# Fitting a helical minibinder to a DUF1934 protein

The chemical problem at this site was how to cover a greasy surface with a polar rim. The target, a DUF1934 domain-containing protein from a Clostridiaceae bacterium, presented methionine, leucine, isoleucine and valine on its strands, beside a loop carrying proline and phenylalanine. A binder had to bury these while accommodating the glutamines and glutamates nearby.

Target sequence: MKKENVSNTMNKSQQVIIHIISEQWVTGQVLEPMKFMTTGLLTHDEKNDEWTVSYDESEATGMTGTKTSLRLTKDGHVHFIRTGSVQMDVLFESGNHFLSQMETPFGLLDISILTNEVKGNLSEQGGELSLGYSLNVPQQEKISTKLNLTVAPKT

Starting binder, 94 residues: EEEDLSEAFRGFLKKFSEKQRKLIKKIYRLIKKLRSSKKNDEEIRKEIKKVVKENFNDPTLKKMLKQIFKSGNPYAIIIFLAFLKFVEEIKKKE

Here is the predicted structure of the unmutated complex.
Amino acid sequence: MKKENVSNTMNKSQQVIIHIISEQWVTGQVLEPMKFMTTGLLTHDEKNDEWTVSYDESEATGMTGTKTSLRLTKDGHVHFIRTGSVQMDVLFESGNHFLSQMETPFGLLDISILTNEVKGNLSEQGGELSLGYSLNVPQQEKISTKLNLTVAPKT
Amino acid sequence: EEEDLSEAFRGFLKKFSEKQRKLIKKIYRLIKKLRSSKKNDEEIRKEIKKVVKENFNDPTLKKMLKQIFKSGNPYAIIIFLAFLKFVEEIKKKE
């Protein structure tokens, strides 16, 4: 039997339903919220007492072929990883800037991500994860996002 | 001969109208030609500039920004911001 008992002795995974609300605004204008629901995994790293929510992206998000994971660290940060057709590795620490250079179809892009808010409370019963961040590209408008995930066991 | 586009780029393109997708794809193909060709570079740059100036004024770009934000897709937003940077650089050149 491939198992509900994960063979990694330090991790335990369960299937969950994830409701995602993404709110965005550009200076002077609030955009229509995006809402979607997906299934995924909630993983507990028992050694570090850290929780990871992971799921496959879809056509609804425009990132088919990408796996996304959000790890809530003990310090209250979120390690945001995307693998597959989109690759990202961002640590969201409240009040900190994350600087990156990304290759795109239209050239290299310097980006700065300011983390406005990180909140999370995850347990075996699921919970909630909230990220607020602002994306800044030099000489472009600042784009702010608030991402809210609600995680519940799939029963 | 259609070039395989990444899933992320296809997802980005789906947020726009058919006309917008064709124009964005045309610019992308011209950029690829420019990167791979040592001949006709000036003609390719001239064609890119023409497409940009004729089709992507500031009101149009602001409308497109709203369209991409509705997706809530951070990667599509990043691709569009790179597109905006490219378009603005082209508009500044003579």

Initially, the binder's fifth helix lay against target M102, L109, L135 and I143, while its first, second and fifth helices gathered around target P105 and F106. A script chose the mutations, applying each set to the running best. All binding effects were estimated from computed structures, and none was tested experimentally.

## Step 1: K to R at position 26, Y to M at 75, L to Y at 81

With these three mutations, predicted affinity increased, and the variant became the running best. On the fifth helix, binder Y81 kept leucine's contacts with target V137 and I143, reached Q140, and hydrogen-bonded to the E141 backbone. Binder M75 touched the same residues as the tyrosine it replaced, and position 26, on the second helix, made no lasting contact in either form. Y81 looked the likeliest contributor, though this step could not separate the three.

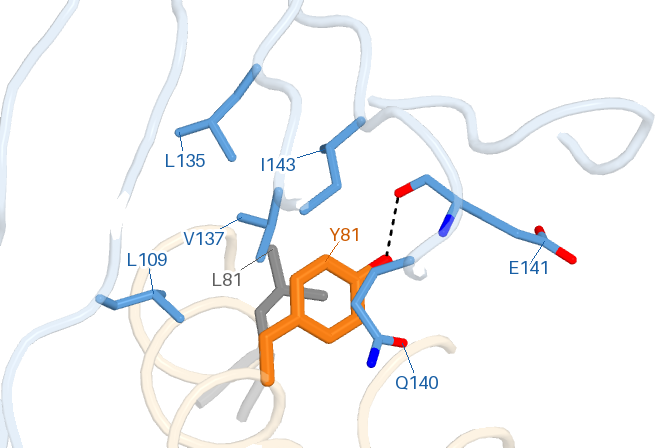
L to Y at position 81, with the old side chain gray, the new one orange, and target residues including V137, Q140, E141 and I143 blue. These views use one predicted model apiece and draw its polar contacts as dashes; the text counts only contacts that most of the models share.

## Step 2: I to V at position 24

This variant's predicted affinity stayed about level with the running best, so isoleucine remained. Both side chains reached target F106 from the second helix, suggesting that the extra carbon mattered little.

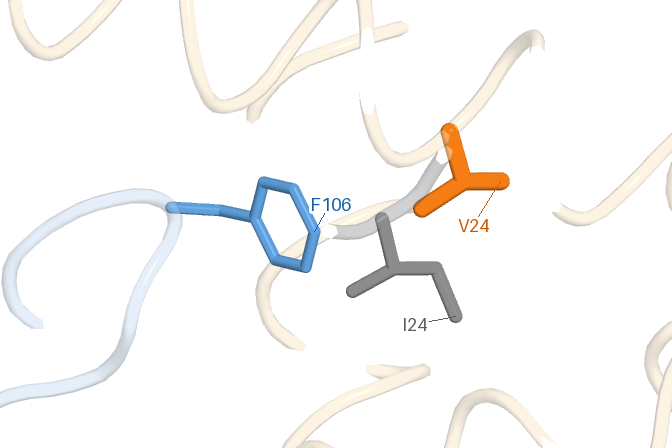
I to V at position 24, beside target F106.

## Step 3: I to L at position 78

Judged against the running best, leucine conferred improved binding in the model and was carried forward. Isoleucine had rested against target L135, whereas leucine met M102, L109, I111 and I143, although binder E7 lost its packing against target T64. Moving the branch one carbon outward probably let this fifth-helix side chain fit the hydrophobic strands more closely.

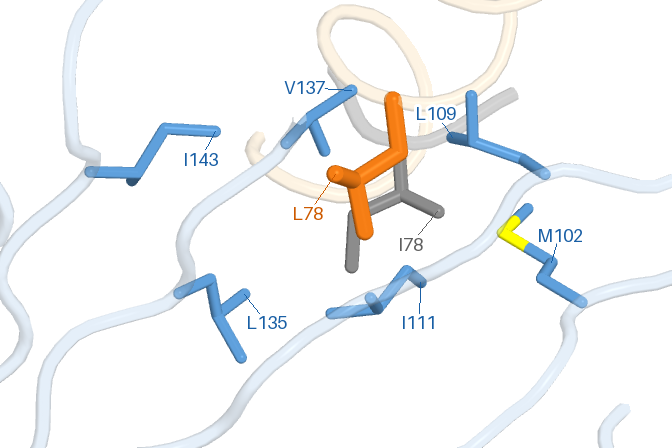
I to L at position 78, among target M102, L109, I111, L135 and I143.

## Step 4: F to Y at position 69

With tyrosine here, computed affinity roughly stayed put, and the mutation was dropped. Either ring on the fourth helix leaned on target V26, and the added hydroxyl found no steady target partner.

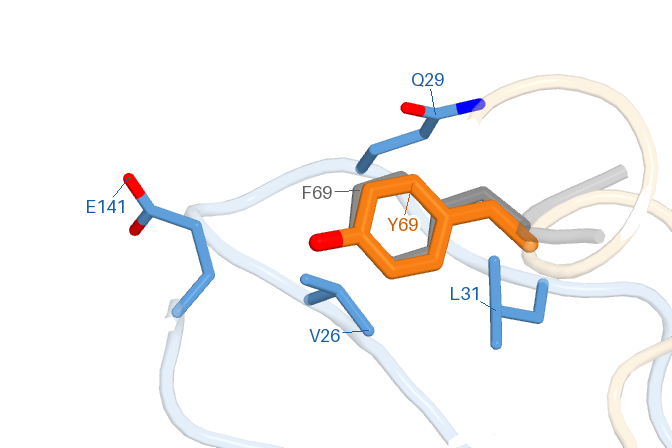
F to Y at position 69, near target V26, Q29 and L31.

## Step 5: E to Q at position 7, L to V at 78, A to I at 82

The variant's predicted affinity sank far below the running best. It could not be placed reliably on the target, so its contacts were unknown. Binder E7 had only grazed the target, but valine may have shortened position 78's reach, and isoleucine may have crowded target T104 and L109, where binder A82 had fitted.

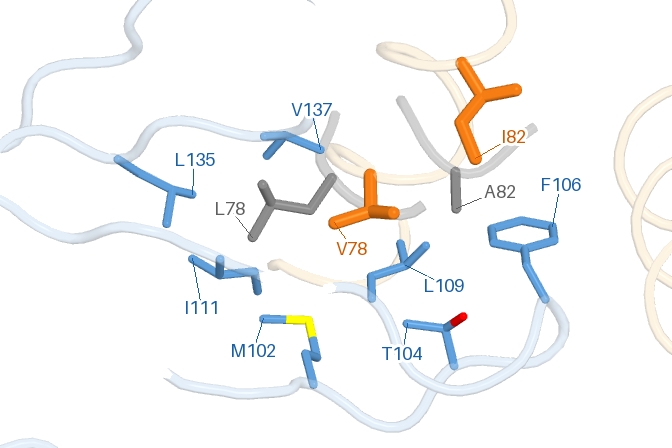
L to V at position 78 and A to I at 82, with target M102, T104, L109 and I111.

## Step 6: I to M at position 79

Against the running best, methionine conferred essentially no change in predicted binding and was not kept. It retained target F106 and added P105, while binder E7 and M75 picked up target T64 and M63, respectively. The extra contacts brought no evident benefit.

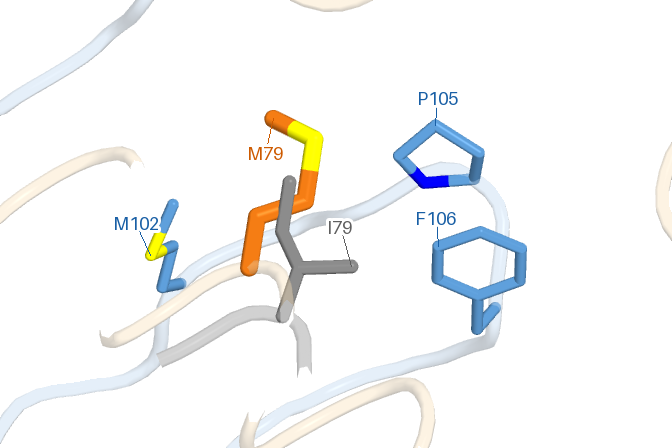
I to M at position 79, beside target M102, P105 and F106.

## Step 7: Y to R at position 81

With arginine, predicted affinity fell sharply, so tyrosine stayed. Arginine still hydrogen-bonded to the target E141 backbone and added hydrogen bonds to Q140, but lost V137. Those polar gains probably could not pay for putting a flexible, charged group where a ring had covered hydrophobic surface.

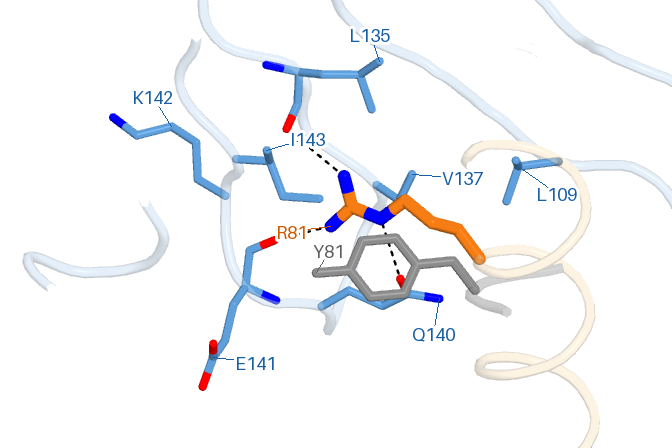
Y to R at position 81, with target V137, Q140, E141 and I143.

## Step 8: Y to V at position 28, F to V at 83, K to L at 85

This variant's computed affinity dropped far below the running best, and no trustworthy complex emerged. Binder Y28 and F83 had covered target P105 and F106, and binder K85 had hydrogen-bonded to the target L108 backbone. Shrinking both aromatics and removing the amine plausibly undid those interactions, though no single mutation could be blamed.

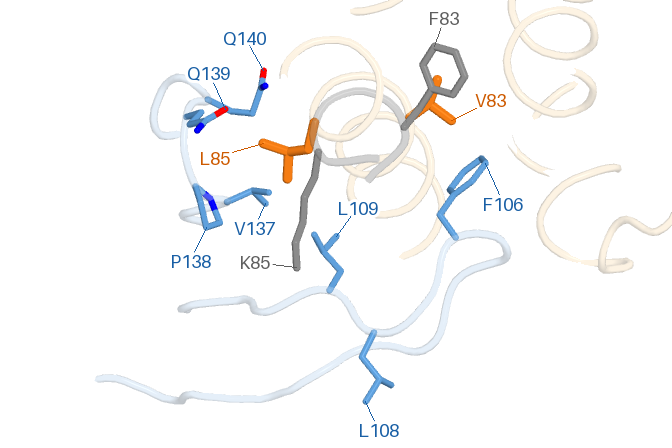
K to L at position 85 and F to V at 83, near target F106, L108 and L109.

## Step 9: I to V at position 24, G to D at 72, A to G at 82, F to H at 83

Judged against the running best, this set greatly diminished predicted binding and left the binder's placement uncertain. Valine at 24 had been tolerated alone, pointing toward the others or their combination. Aspartate put a charge in a binder loop near target E32, glycine removed the methyl facing target T104 and L109, and histidine offered target F106 a more polar neighbor.

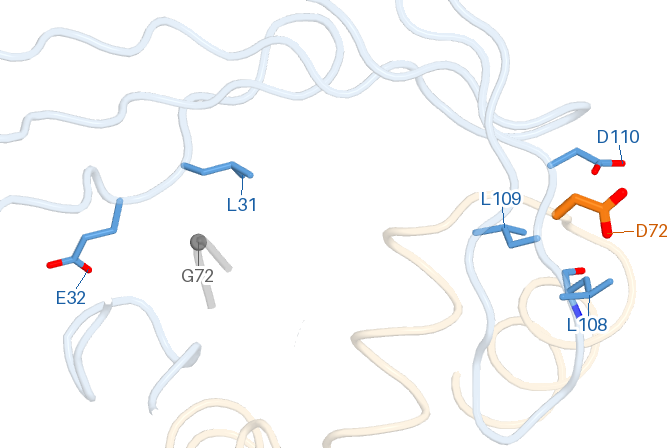
G to D at position 72, with the variant overlaid on the earlier design's pose, near target L31 and E32.

## Step 10: M to L at position 75, I to M at 77, Y to F at 81

With these fifth-helix mutations, expected affinity decreased steeply. The binder shifted, and its P74 lost target Q24. Binder L75 only brushed target V86 and M102, where methionine had nestled, while binder M77 kept target I143. Binder F81 also held I143 but lost V137, Q140 and the E141 hydrogen bond. Loosening at both 75 and 81 may have unseated the helix.

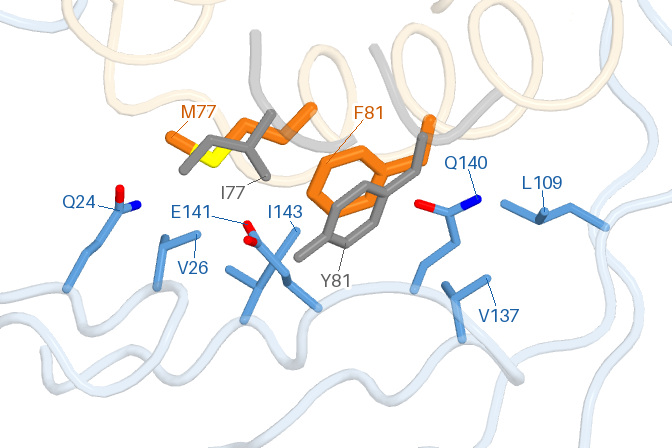
Y to F at position 81 and I to M at 77, with target Q24, V137, E141 and I143.

## Step 11: L to Y at position 84

The tyrosine variant's predicted affinity fell far below the running best. Both side chains on the fifth helix merely skimmed target Q140, so the contacts did not explain the loss.

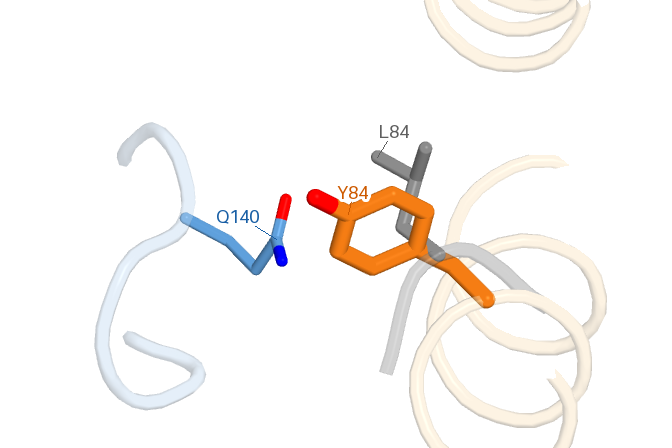
L to Y at position 84, beside target Q140.

## Step 12: I to L at position 31, R to K at 35, F to Y at 83, K to F at 85

Compared with the running best, these mutations conferred much weaker modeled binding, with no dependable bound arrangement. Binder I31 and F83 had pressed against target F106, with binder R35 at that loop's edge. Even conservative swaps might have disturbed this fit, and phenylalanine at 85 could not supply lysine's hydrogen bond to target L108.

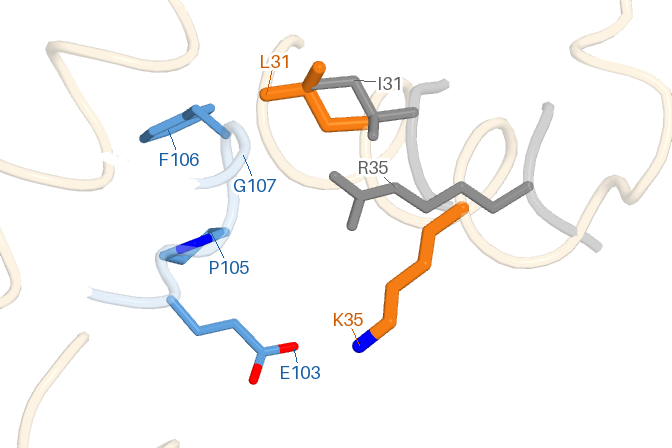
R to K at position 35 and I to L at 31, overlaid on the earlier design's pose, near target P105, F106 and G107.

## Step 13: Y to F at position 81

With only the hydroxyl removed, predicted affinity decreased, and tyrosine stayed. Phenylalanine preserved the packing against target V137, Q140 and I143 but lost the hydrogen bond to the E141 backbone. That suggested the bond was useful in its own right.

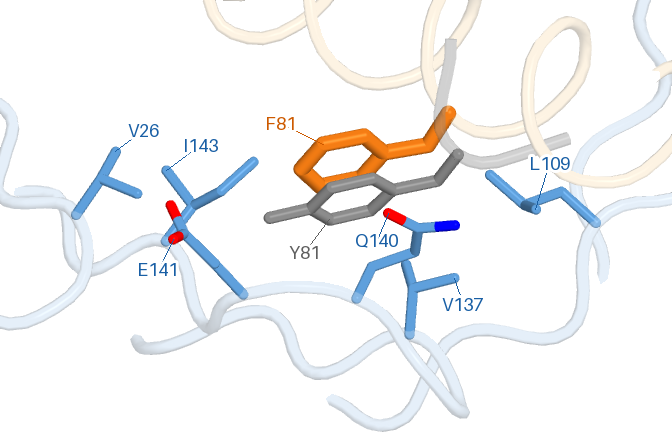
Y to F at position 81, among target V137, Q140, E141 and I143.

## Step 14: R to Y at position 35

This variant's computed affinity sank far below the running best, and its position on the target was unresolved. Arginine on the second helix had made only glancing contact with target P105, F106 and G107, leaving so large an effect unexplained.

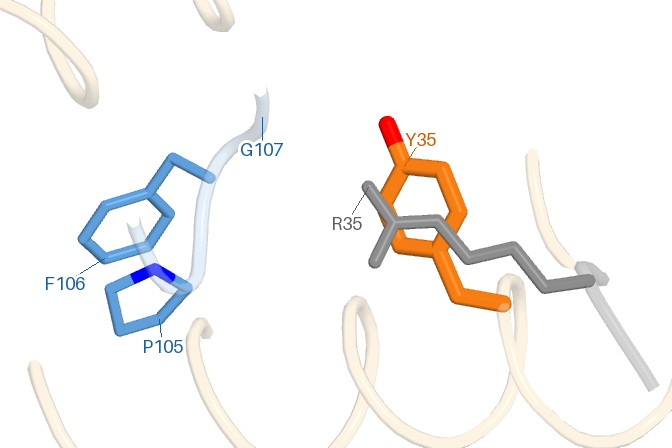
R to Y at position 35, beside target P105, F106 and G107.

## Step 15: E to P at position 7, I to L at 24, P to T at 74, I to Y at 79

Judged against the running best, these four mutations improved predicted binding, and all were kept. Binder P7 settled against target T64, which glutamate had only grazed, and binder T74 replaced proline's packing against target Q24 with a hydrogen bond. Binder Y79 traded target F106 for M102, T104 and P105, while binder L24 eased away from F106. The new hydrogen bond and broader ring may both have helped, but neither was tested alone.

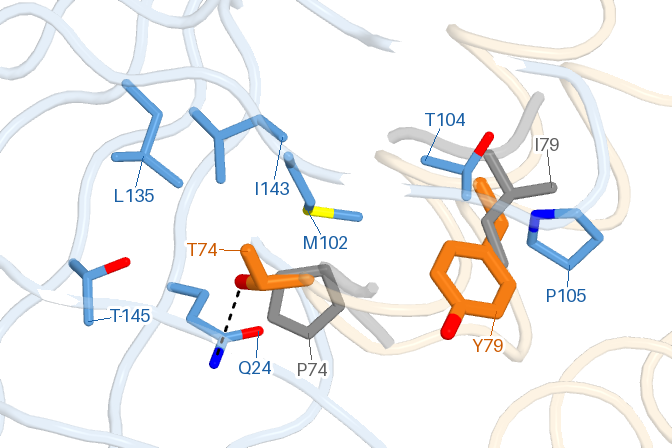
I to Y at position 79 and P to T at 74, with target Q24, M102, T104 and P105.

## What the predictions favored

The best design overall came from step 15 and also carried the mutations from steps 1 and 3. Its predicted binding was far better than the starting design's, and its interface was modeled with confidence.

Final sequence: EEEDLSPAFRGFLKKFSEKQRKLLKRIYRLIKKLRSSKKNDEEIRKEIKKVVKENFNDPTLKKMLKQIFKSGNTMAILYFYAFLKFVEEIKKKE

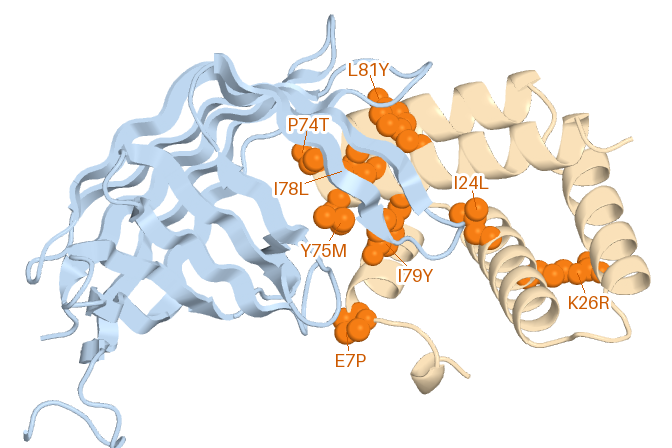
The final complex, with the target pale blue, the binder pale orange, and side chains that differ from the start as orange spheres.

The predictions favored a closely fitted fifth helix, with leucine at 78 on the hydrophobic strands and tyrosine at 81 supplying both a ring and a hydrogen bond to the target backbone. Support for a hydrogen-bonding T74, flexible M75, aromatic Y79, small A82 and hydrogen-donating K85 was less direct, coming from combined mutations. Binder F9, F12, I27, Y28, I31 and F83 formed a hydrophobic cradle for target P105 and F106, while binder K14 paired with target E59.

Modest swaps at binder positions 24, 69 and 79 made little predicted difference. The models argued against arginine or phenylalanine at 81, tyrosine at 35 or 84, and combinations that resized A82 or replaced F83 in the cradle.